# Substitutions in a minibinder against an ABC transporter domain

The target is an ABC transporter domain-containing protein from the Terrabacteria group.

Target sequence: MSDISYSFEKGKLYAITGRSGAGKTTLLSLICGLATPTSGSILLNGKDISSLNRYDYRSHDIGVIFQSFNLLPKLTARENVILSMDIAGYPCEDKKAHADEVLKKVALGQKEADRRILKLSGGQQRVAIARALSYSPQILVADEPTGNLDPDTQNEIMKIFLNLAHEDGRCVILVTHSKEVAAAADEVYRL

Starting binder: MYTEEEVEELMKKLDKLIDSGEATEEELKKVLDEYLKIAEDVGLNYKEIVDQILEEKDIEIRYIKAAVFGSAVAKGYLERLKNR

Computed backbone of the complex, before any changes:
């Protein structure tokens, strides 16, 4: 992919739209620090991501939410979040309390935190977002995060993303073909 | 026990495999299994996560999942070494 120049700022929610095959997954790879654009640049708060240490970026600065994600269905929501913290080696004296705090940001209270994710309404998406938040990344990028959801659940998930951008000050980037998601975004980039 | 240099070499190995664009599922599994050994050295078992990464049918998404997982495991291991 060439001649790509995008700028992403903290505190805003971006929608990246386009038809299937327009290069959305390739752009996702660039945002995640797997590759460098042949020409053009991707800026995060004015800094080119190609200038960053790619391993630190991928492990600390960015949280990635996949449409087909790697949740462990035998674990509770809390246990899935703690697992992500454990993988990253996140220094935390009270992992349970931190996991509960993160789950609250996705509207899962303590009762829901102790349930297996398959027993939660909209739970896979909410827990996937919470896992991506677990090590406090400044940037969240999601691949079709509402693509399999009914309209009411989609609206709830979108409110979560908007709050993460507008209230928590994170940079939120949603890769999607949904017109409803695009309409709710602060800025839209069309591929 | 793994040194910082050994962990860094593993991360480069994964990135080189991904950059080739032609990694077989078996080649990717071999590299991810090395990450499992690193995790095992600190008492952690991520085999189920590696299995899920390998089940991803979209090869570009599989690479993203592998790279994000590998970077997290490697950096998490190095963080733990600082406290030993």
């Amino acid at each position: 992919m060439s001649d790509i120049s995008y700028s992403f700022e903290k505190g805003k929610l971006y929608a990246i739209t386009g038809r299937s095959g327009a290069g959305k997954t390739t752009l996702l790879s660039l945002i995640c620090g797997l590759a460098t654009p042949t020409s053009g640049s991707i800026l995060l708060n004015g800094k080119d991501i190609s200038s960053l240490n790619r391993y630190d970026y991928r492990s600390h600065d960015i949280g990635v939410i996949f449409q087909s994600f790697n949740l462990l269905p035998k674990l509770t929501a809390r246990e899935n979040v703690i697992l992500s913290m454990d993988i990253a080696g996140y220094p935390c004296e009270d992992k349970k309390a931190h996991a509960d705090e993160v789950l609250k940001k996705v509207a899962l209270g303590q009762k829901e935190a102790d349930r297996r994710i398959l027993k939660l309404s909209g739970g896979q998406q909410r827990v996937a977002i919470a896992r991506a938040l677990s090590y406090s990344p400044q940037i969240l990028v999601a691949d079709e995060p509402t693509g399999n959801l009914d309209p009411d659940t989609q609206n709830e998930i979108m409110k979560i993303f908007l709050n993460l951008a507008h209230e928590d000050g994170r940079c939120v980037i949603l890769v999607t073909h949904s017109k409803e998601v695009a309409a709710a975004a602060d800025e839209v980039y069309r591929l | 026990m793994y040194t910082e240099e050994e962990v860094e070499e593993l991360m480069k190995k994964l990135d080189k495999l991904i950059d080739s664009g032609e990694a077989t599922e078996e080649e990717l599994k071999k590299v991810l299994d090395e990450y499992l050994k690193i995790a095992e050295d600190v008492g952690l078992n991520y085999k189920e996560i590696v299995d899920q990464i390998l089940e991803e049918k979209d090869i570009e998404i599989r690479y993203i999942k592998a790279a994000v997982f590998g970077s997290a495991v490697a950096k998490g291991y190095l963080e733990r070494l600082k406290n030993r």

All structures and binding outcomes here are computational predictions, and none has been measured.

## 1. Glu60Thr/Ile61His/Ser71Glu

In binder helix 4, Glu60 touches target Thr25, Ile61 touches target Thr25 and Phe66, and Ser71 hydrogen-bonds to target Arg58. Does Glu60Thr/Ile61His/Ser71Glu leave affinity intact?

No, predicted affinity drops sharply, and the starting design remains the running best. No reliable complex emerges. Polar histidine may suit target Phe66 poorly, but its effect cannot be separated from the others.

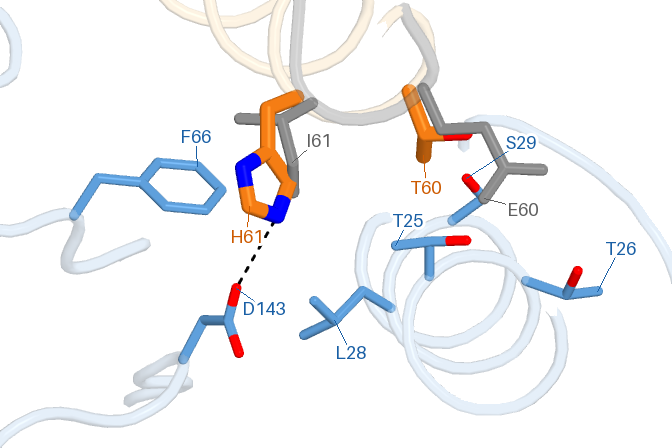
Ile61His and Glu60Thr, with old side chains gray, new ones orange, and target residues including Thr25 and Phe66 blue. Dashes in these pictures mark polar contacts in a single prediction; the text follows the consensus of the predictions, so the two can differ.

## 2. Glu48Val/Ile64Lys/Lys65Gln

Binder Glu48, in helix 3, touches target Leu72. In helix 4, Ile64 nestles among target Leu28, Ser29, Cys32, Leu34 and Phe66, while Lys65 contacts target Phe66, Ser68 and Asn70. Would you expect Glu48Val/Ile64Lys/Lys65Gln to destabilise the complex?

Yes, it is likely much less stable, and the variant is dropped. The binder cannot be placed confidently, plausibly because Lys64 brings a charge into a largely nonpolar patch.

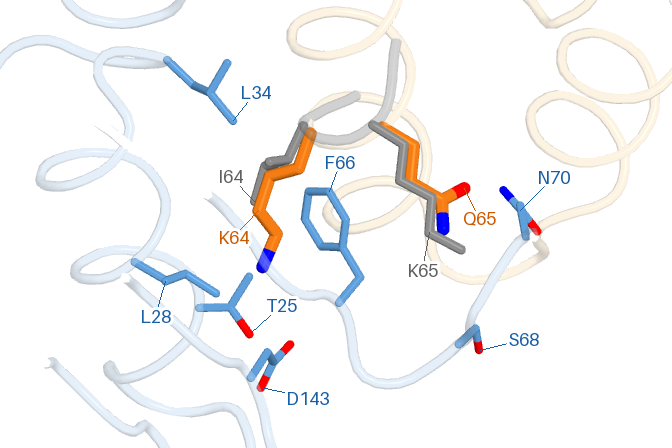
Ile64Lys and Lys65Gln beside target Leu28, Leu34, Phe66 and Asn70.

## 3. Ala72Gln

Binder Ala72, in helix 4, only grazes target Ser59, Ile87 and Ala88. What happens to affinity when Ala72Gln is introduced?

Predicted affinity rises, making this the running best. Glutamine rests against all three residues and hydrogen-bonds to the target's Ser59 backbone and Tyr135. Binder Phe69 also gains contact with target Ile87. The longer side chain probably fills a gap while finding partners for its amide.

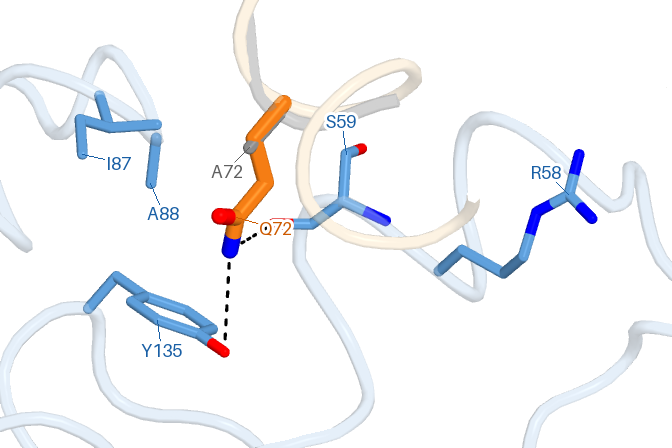
Ala72Gln with target Ser59, Ile87, Ala88 and Tyr135.

## 4. Met11Tyr/Gln72Ser/Lys75Tyr

Binder Met11 (helix 1) and Lys75 (helix 4) touch target Tyr55. Lys75 also forms a salt bridge with target Asp56, and Gln72 holds its new contacts. Should Met11Tyr/Gln72Ser/Lys75Tyr bind worse than the running best?

Yes, it is predicted to bind far worse and is discarded. Both tyrosines contact target Tyr55, but the salt bridge disappears and Ser72 loses glutamine's hydrogen bonds. These losses may outweigh the aromatic contacts.

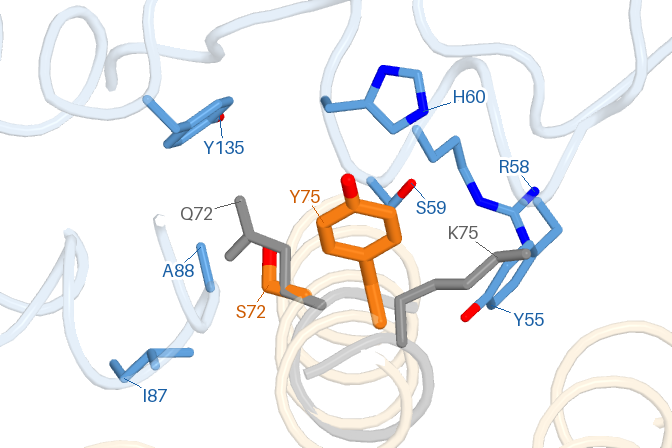
Lys75Tyr and Gln72Ser near target Tyr55, Ser59, His60 and Ile87.

## 5. Ile18Tyr/Leu44Phe/Val68Gln

Binder Ile18 (helix 1) and Leu44 (a loop) make no consistent target contact, and Val68 (helix 4) scarcely reaches target Arg58, Ile62 and Val64. Is binding preserved in Ile18Tyr/Leu44Phe/Val68Gln?

Predicted binding is preserved and improved, so all three carry forward. Tyr18 hydrogen-bonds to target Ser29 and lies against target Leu34 and Ala35, while Phe44 meets target Asp86. Gln68 hydrogen-bonds to the target's Tyr135 and its Arg58 and Ile62 backbones, which valine's side chain cannot do. Added reach probably helps, though no substitution can take sole credit.

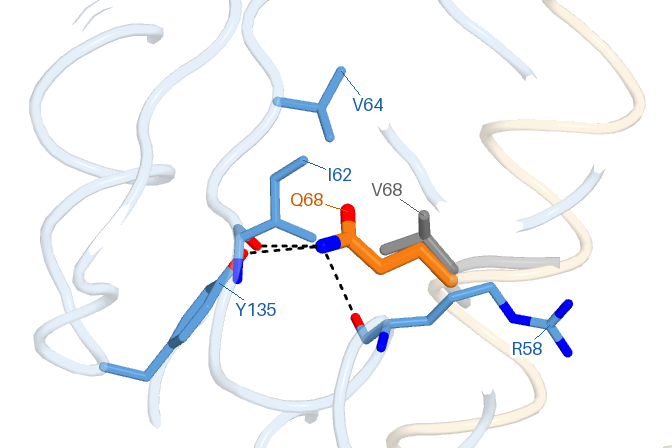
Val68Gln among target Arg58, Ile62, Val64 and Tyr135.

## 6. Met11Trp/Asp15Tyr/Ile53His

Binder Met11 and Asp15, in helix 1, contact target Tyr55, and Asp15 forms salt bridges with target Arg54 and Arg58. Binder Ile53, in helix 3, brushes target Asn70. Hypothetically, would Met11Trp/Asp15Tyr/Ile53His make binding worse or better?

Much worse, by prediction, so the running best stands. No dependable binding arrangement is found. Removing the arginines' charge partner while adding bulky rings is a possible cause.

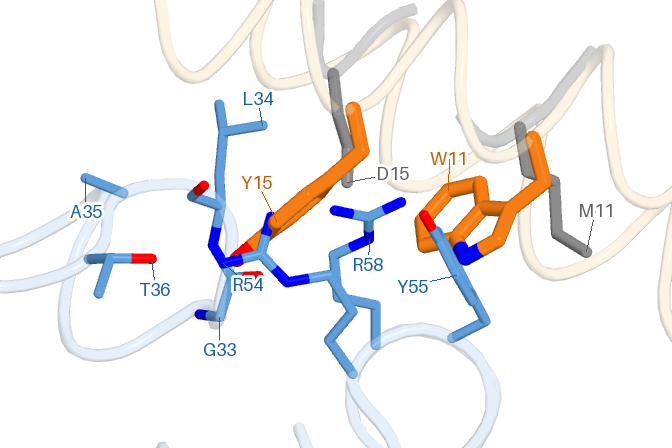
Asp15Tyr and Met11Trp, laid onto the earlier design's pose, near target Arg54, Tyr55 and Arg58.

## 7. Glu5Lys/Glu60Val

Binder Glu5, in helix 1, has no regular target contact. Glu60 touches target Thr25 and now hydrogen-bonds to target Ser29. Does Glu5Lys/Glu60Val leave affinity intact?

Yes, computed affinity is about the same, and the running best is unchanged. Val60 keeps only the contact with target Thr25, suggesting that the hydrogen bond is dispensable.

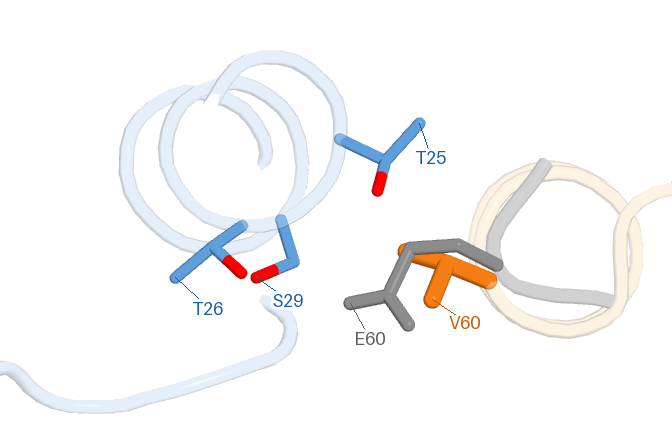
Glu60Val beside target Thr25, Thr26 and Ser29.

## 8. Tyr18Pro/Gln72Gly

Binder Tyr18 engages target Ser29, Leu34 and Ala35, while Gln72 engages target Ser59, Ile87 and Ala88. Would you expect Tyr18Pro/Gln72Gly to destabilise the complex?

Yes, severe destabilisation is predicted, and neither substitution is kept. Pro18 loses tyrosine's contacts, and Gly72 hardly reaches the target. Proline and glycine also tend to weaken helices, which may compound the damage.

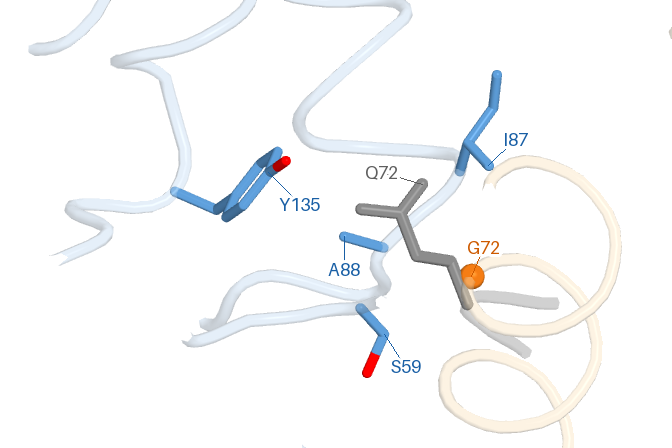
Gln72Gly with target Ser59, Ile87, Ala88 and Tyr135.

## 9. Lys12Glu

Binder Lys12, in helix 1, skims target Tyr55. What happens to affinity with Lys12Glu?

Modelled affinity holds steady, and the running best keeps lysine. Glutamate makes the same marginal contact, so this position probably lies too far out for its charge to matter.

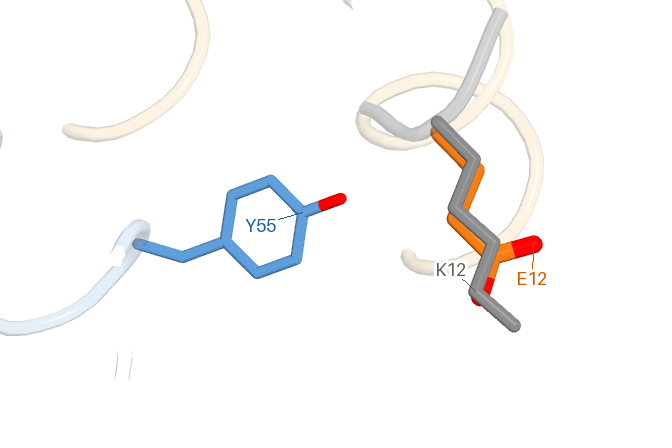
Lys12Glu near target Tyr55.

## 10. Gly76Ala/Glu79Lys

Neither Gly76 nor Glu79, in binder helix 4, maintains a target contact. Should Gly76Ala/Glu79Lys bind worse than the running best?

No, it is expected to bind better and becomes the running best. Ala76 lightly touches target Asp86 through Gly89, and Lys79 grazes target Gly89. Binder Lys75 regains contact with target His60, and binder Arg80 a hydrogen bond to the target's Asp86 backbone. These small changes do not clearly explain the gain; alanine may help by steadying the helix.

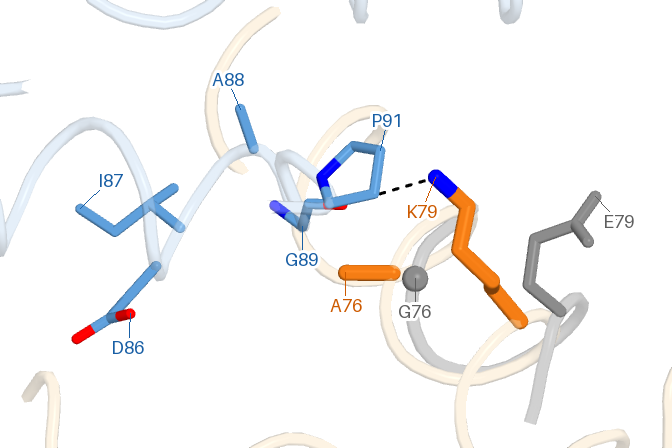
Gly76Ala and Glu79Lys beside target Asp86, Ile87, Ala88 and Gly89.

## 11. Asp15Tyr/Glu60Thr/Ala67Ser

Binder Asp15 pairs with target Arg54 and Arg58, and Glu60 meets target Thr25 and Ser29. Ala67, in binder helix 4, touches target Leu34 and Arg58. Is binding preserved in Asp15Tyr/Glu60Thr/Ala67Ser?

No, predicted binding is reduced, and the variant is set aside. Tyr15 packs broadly and hydrogen-bonds to the target's Arg58 and Gly33 backbone, but cannot form salt bridges. Thr60 loses target Ser29, and Ser67 loses target Leu34. Since position 60 tolerates valine, the other two substitutions are likelier causes.

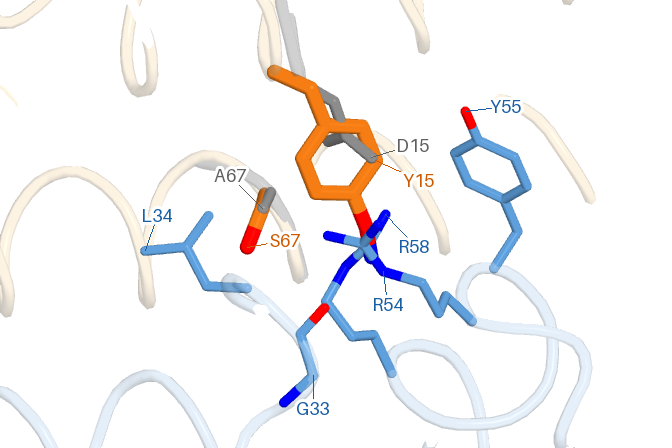
Asp15Tyr and Ala67Ser with target Gly33, Leu34, Arg54 and Arg58.

## 12. Asp15Arg/Tyr18Met

Binder Asp15 bridges the two target arginines, and Tyr18 contacts target Ser29, Leu34 and Ala35. Would Asp15Arg/Tyr18Met make binding worse or better?

Worse, according to the prediction, so neither is adopted. Arg15 merely brushes target Tyr55, and Met18 retains only target Leu34. Charge repulsion and the loss of tyrosine's hydrogen bond could both contribute.

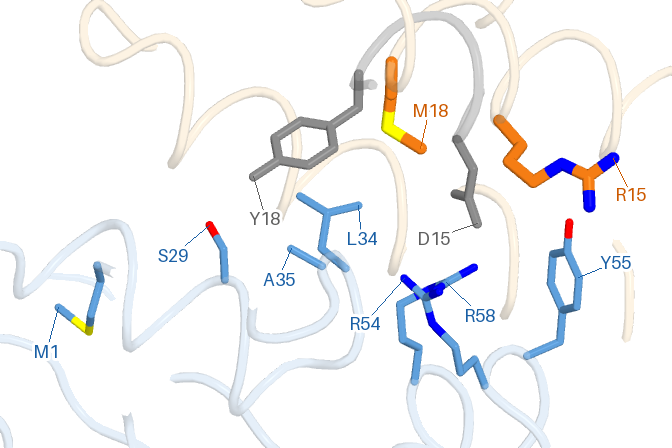
Asp15Arg and Tyr18Met near target Ser29, Leu34, Arg54 and Arg58.

## 13. Glu48Trp/Gln72Leu

Binder Glu48 rests on target Leu72, and binder Gln72 hydrogen-bonds to the target's Ser59 backbone. Does Glu48Trp/Gln72Leu leave affinity intact?

No, predicted affinity drops steeply, and the variant is rejected. Trp48 reaches target Leu72 and Leu83, while binder Tyr46 loses contact with target Leu83 and its bond to the target's Asp86 backbone. The new leucine fills glutamine's site without hydrogen-bonding. Either crowding by tryptophan or the missing amide could be responsible.

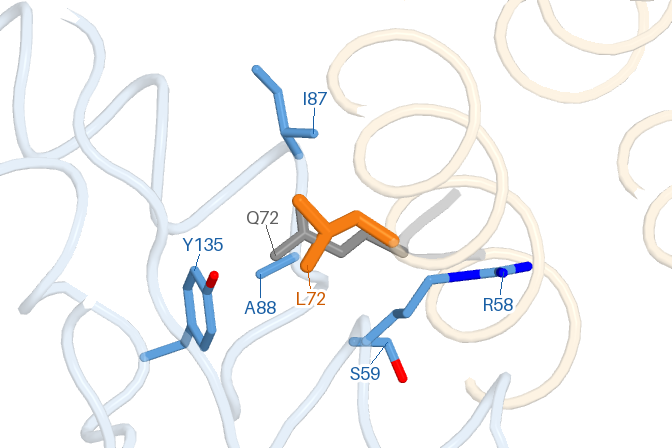
Gln72Leu among target Ser59, Ile87, Ala88 and Tyr135.

## 14. Tyr18Ile/Phe44Tyr/Tyr46Arg

Binder Tyr18 bonds to target Ser29, and Phe44 touches target Asp86. Binder loop residue Tyr46 lies against target Leu83 and Ile87 and hydrogen-bonds to the target's Asp86 and Ile87 backbones. Would you expect Tyr18Ile/Phe44Tyr/Tyr46Arg to destabilise the complex?

Yes, the modelled complex is greatly destabilised, so the running best stays. Tyr44 takes up contact with target Leu83 and Ile87, but Arg46 and Ile18 scarcely engage the target. Losing both original tyrosines' packing and hydrogen bonds is a plausible explanation.

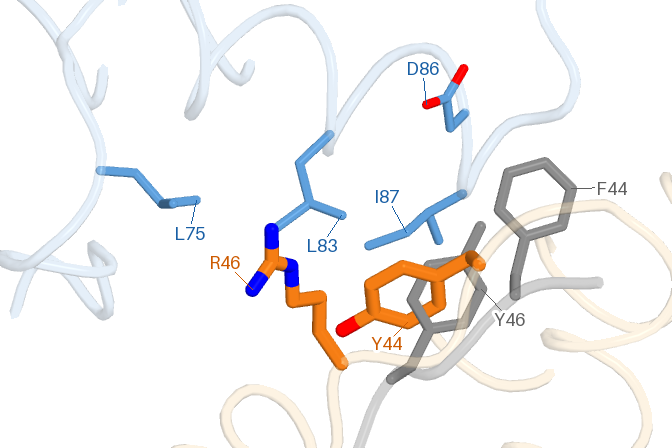
Tyr46Arg and Phe44Tyr beside target Leu75, Leu83, Asp86 and Ile87.

## 15. Gln52His

Binder Gln52, in helix 3, touches target Asn70 and hydrogen-bonds to the target's Leu71 backbone. What happens to affinity with Gln52His?

Predicted affinity holds steady, and glutamine is retained. Histidine only skims target Asn70, Leu71 and Leu72, so the lost bond apparently contributes little.

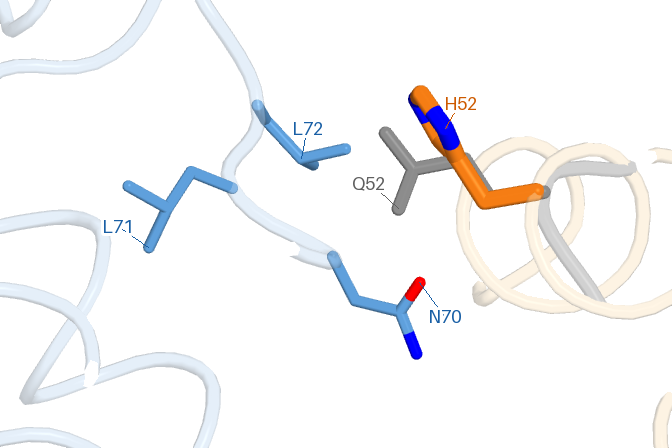
Gln52His with target Asn70, Leu71 and Leu72.

## What the predictions favor

The overall best design is variant 10, which carries Ile18Tyr/Leu44Phe/Val68Gln/Ala72Gln/Gly76Ala/Glu79Lys and is predicted to bind far better than the start.

Final binder: MYTEEEVEELMKKLDKLYDSGEATEEELKKVLDEYLKIAEDVGFNYKEIVDQILEEKDIEIRYIKAAQFGSQVAKAYLKRLKNR

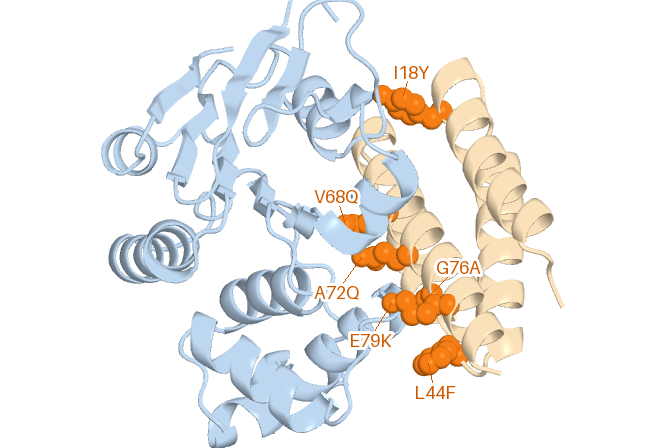
The final complex, with the target pale blue, the binder pale orange, and side chains that differ from the start as orange spheres.

Binder helix 4 carries much of the interface. There the predictions favor glutamines at 68 and 72 that reach the target's backbone, nonpolar residues at 61 and 64 against target Phe66, and lysine at 75 opposite target Asp56, along with the Ala76/Lys79 pair. Elsewhere they favor an acid at 15 facing target Arg54 and Arg58, and tyrosines at 18 and 46 that both pack and hydrogen-bond. Only the benefit of Gln72 is isolated; the other preferences are inferred from combined substitutions.

Binder positions 5, 12, 52 and 60 appear tolerant. The predictions argue against burying a charge at 64, putting proline or glycine in the contact helices, and trading the polar contacts at 15, 72 or 75 for packing alone.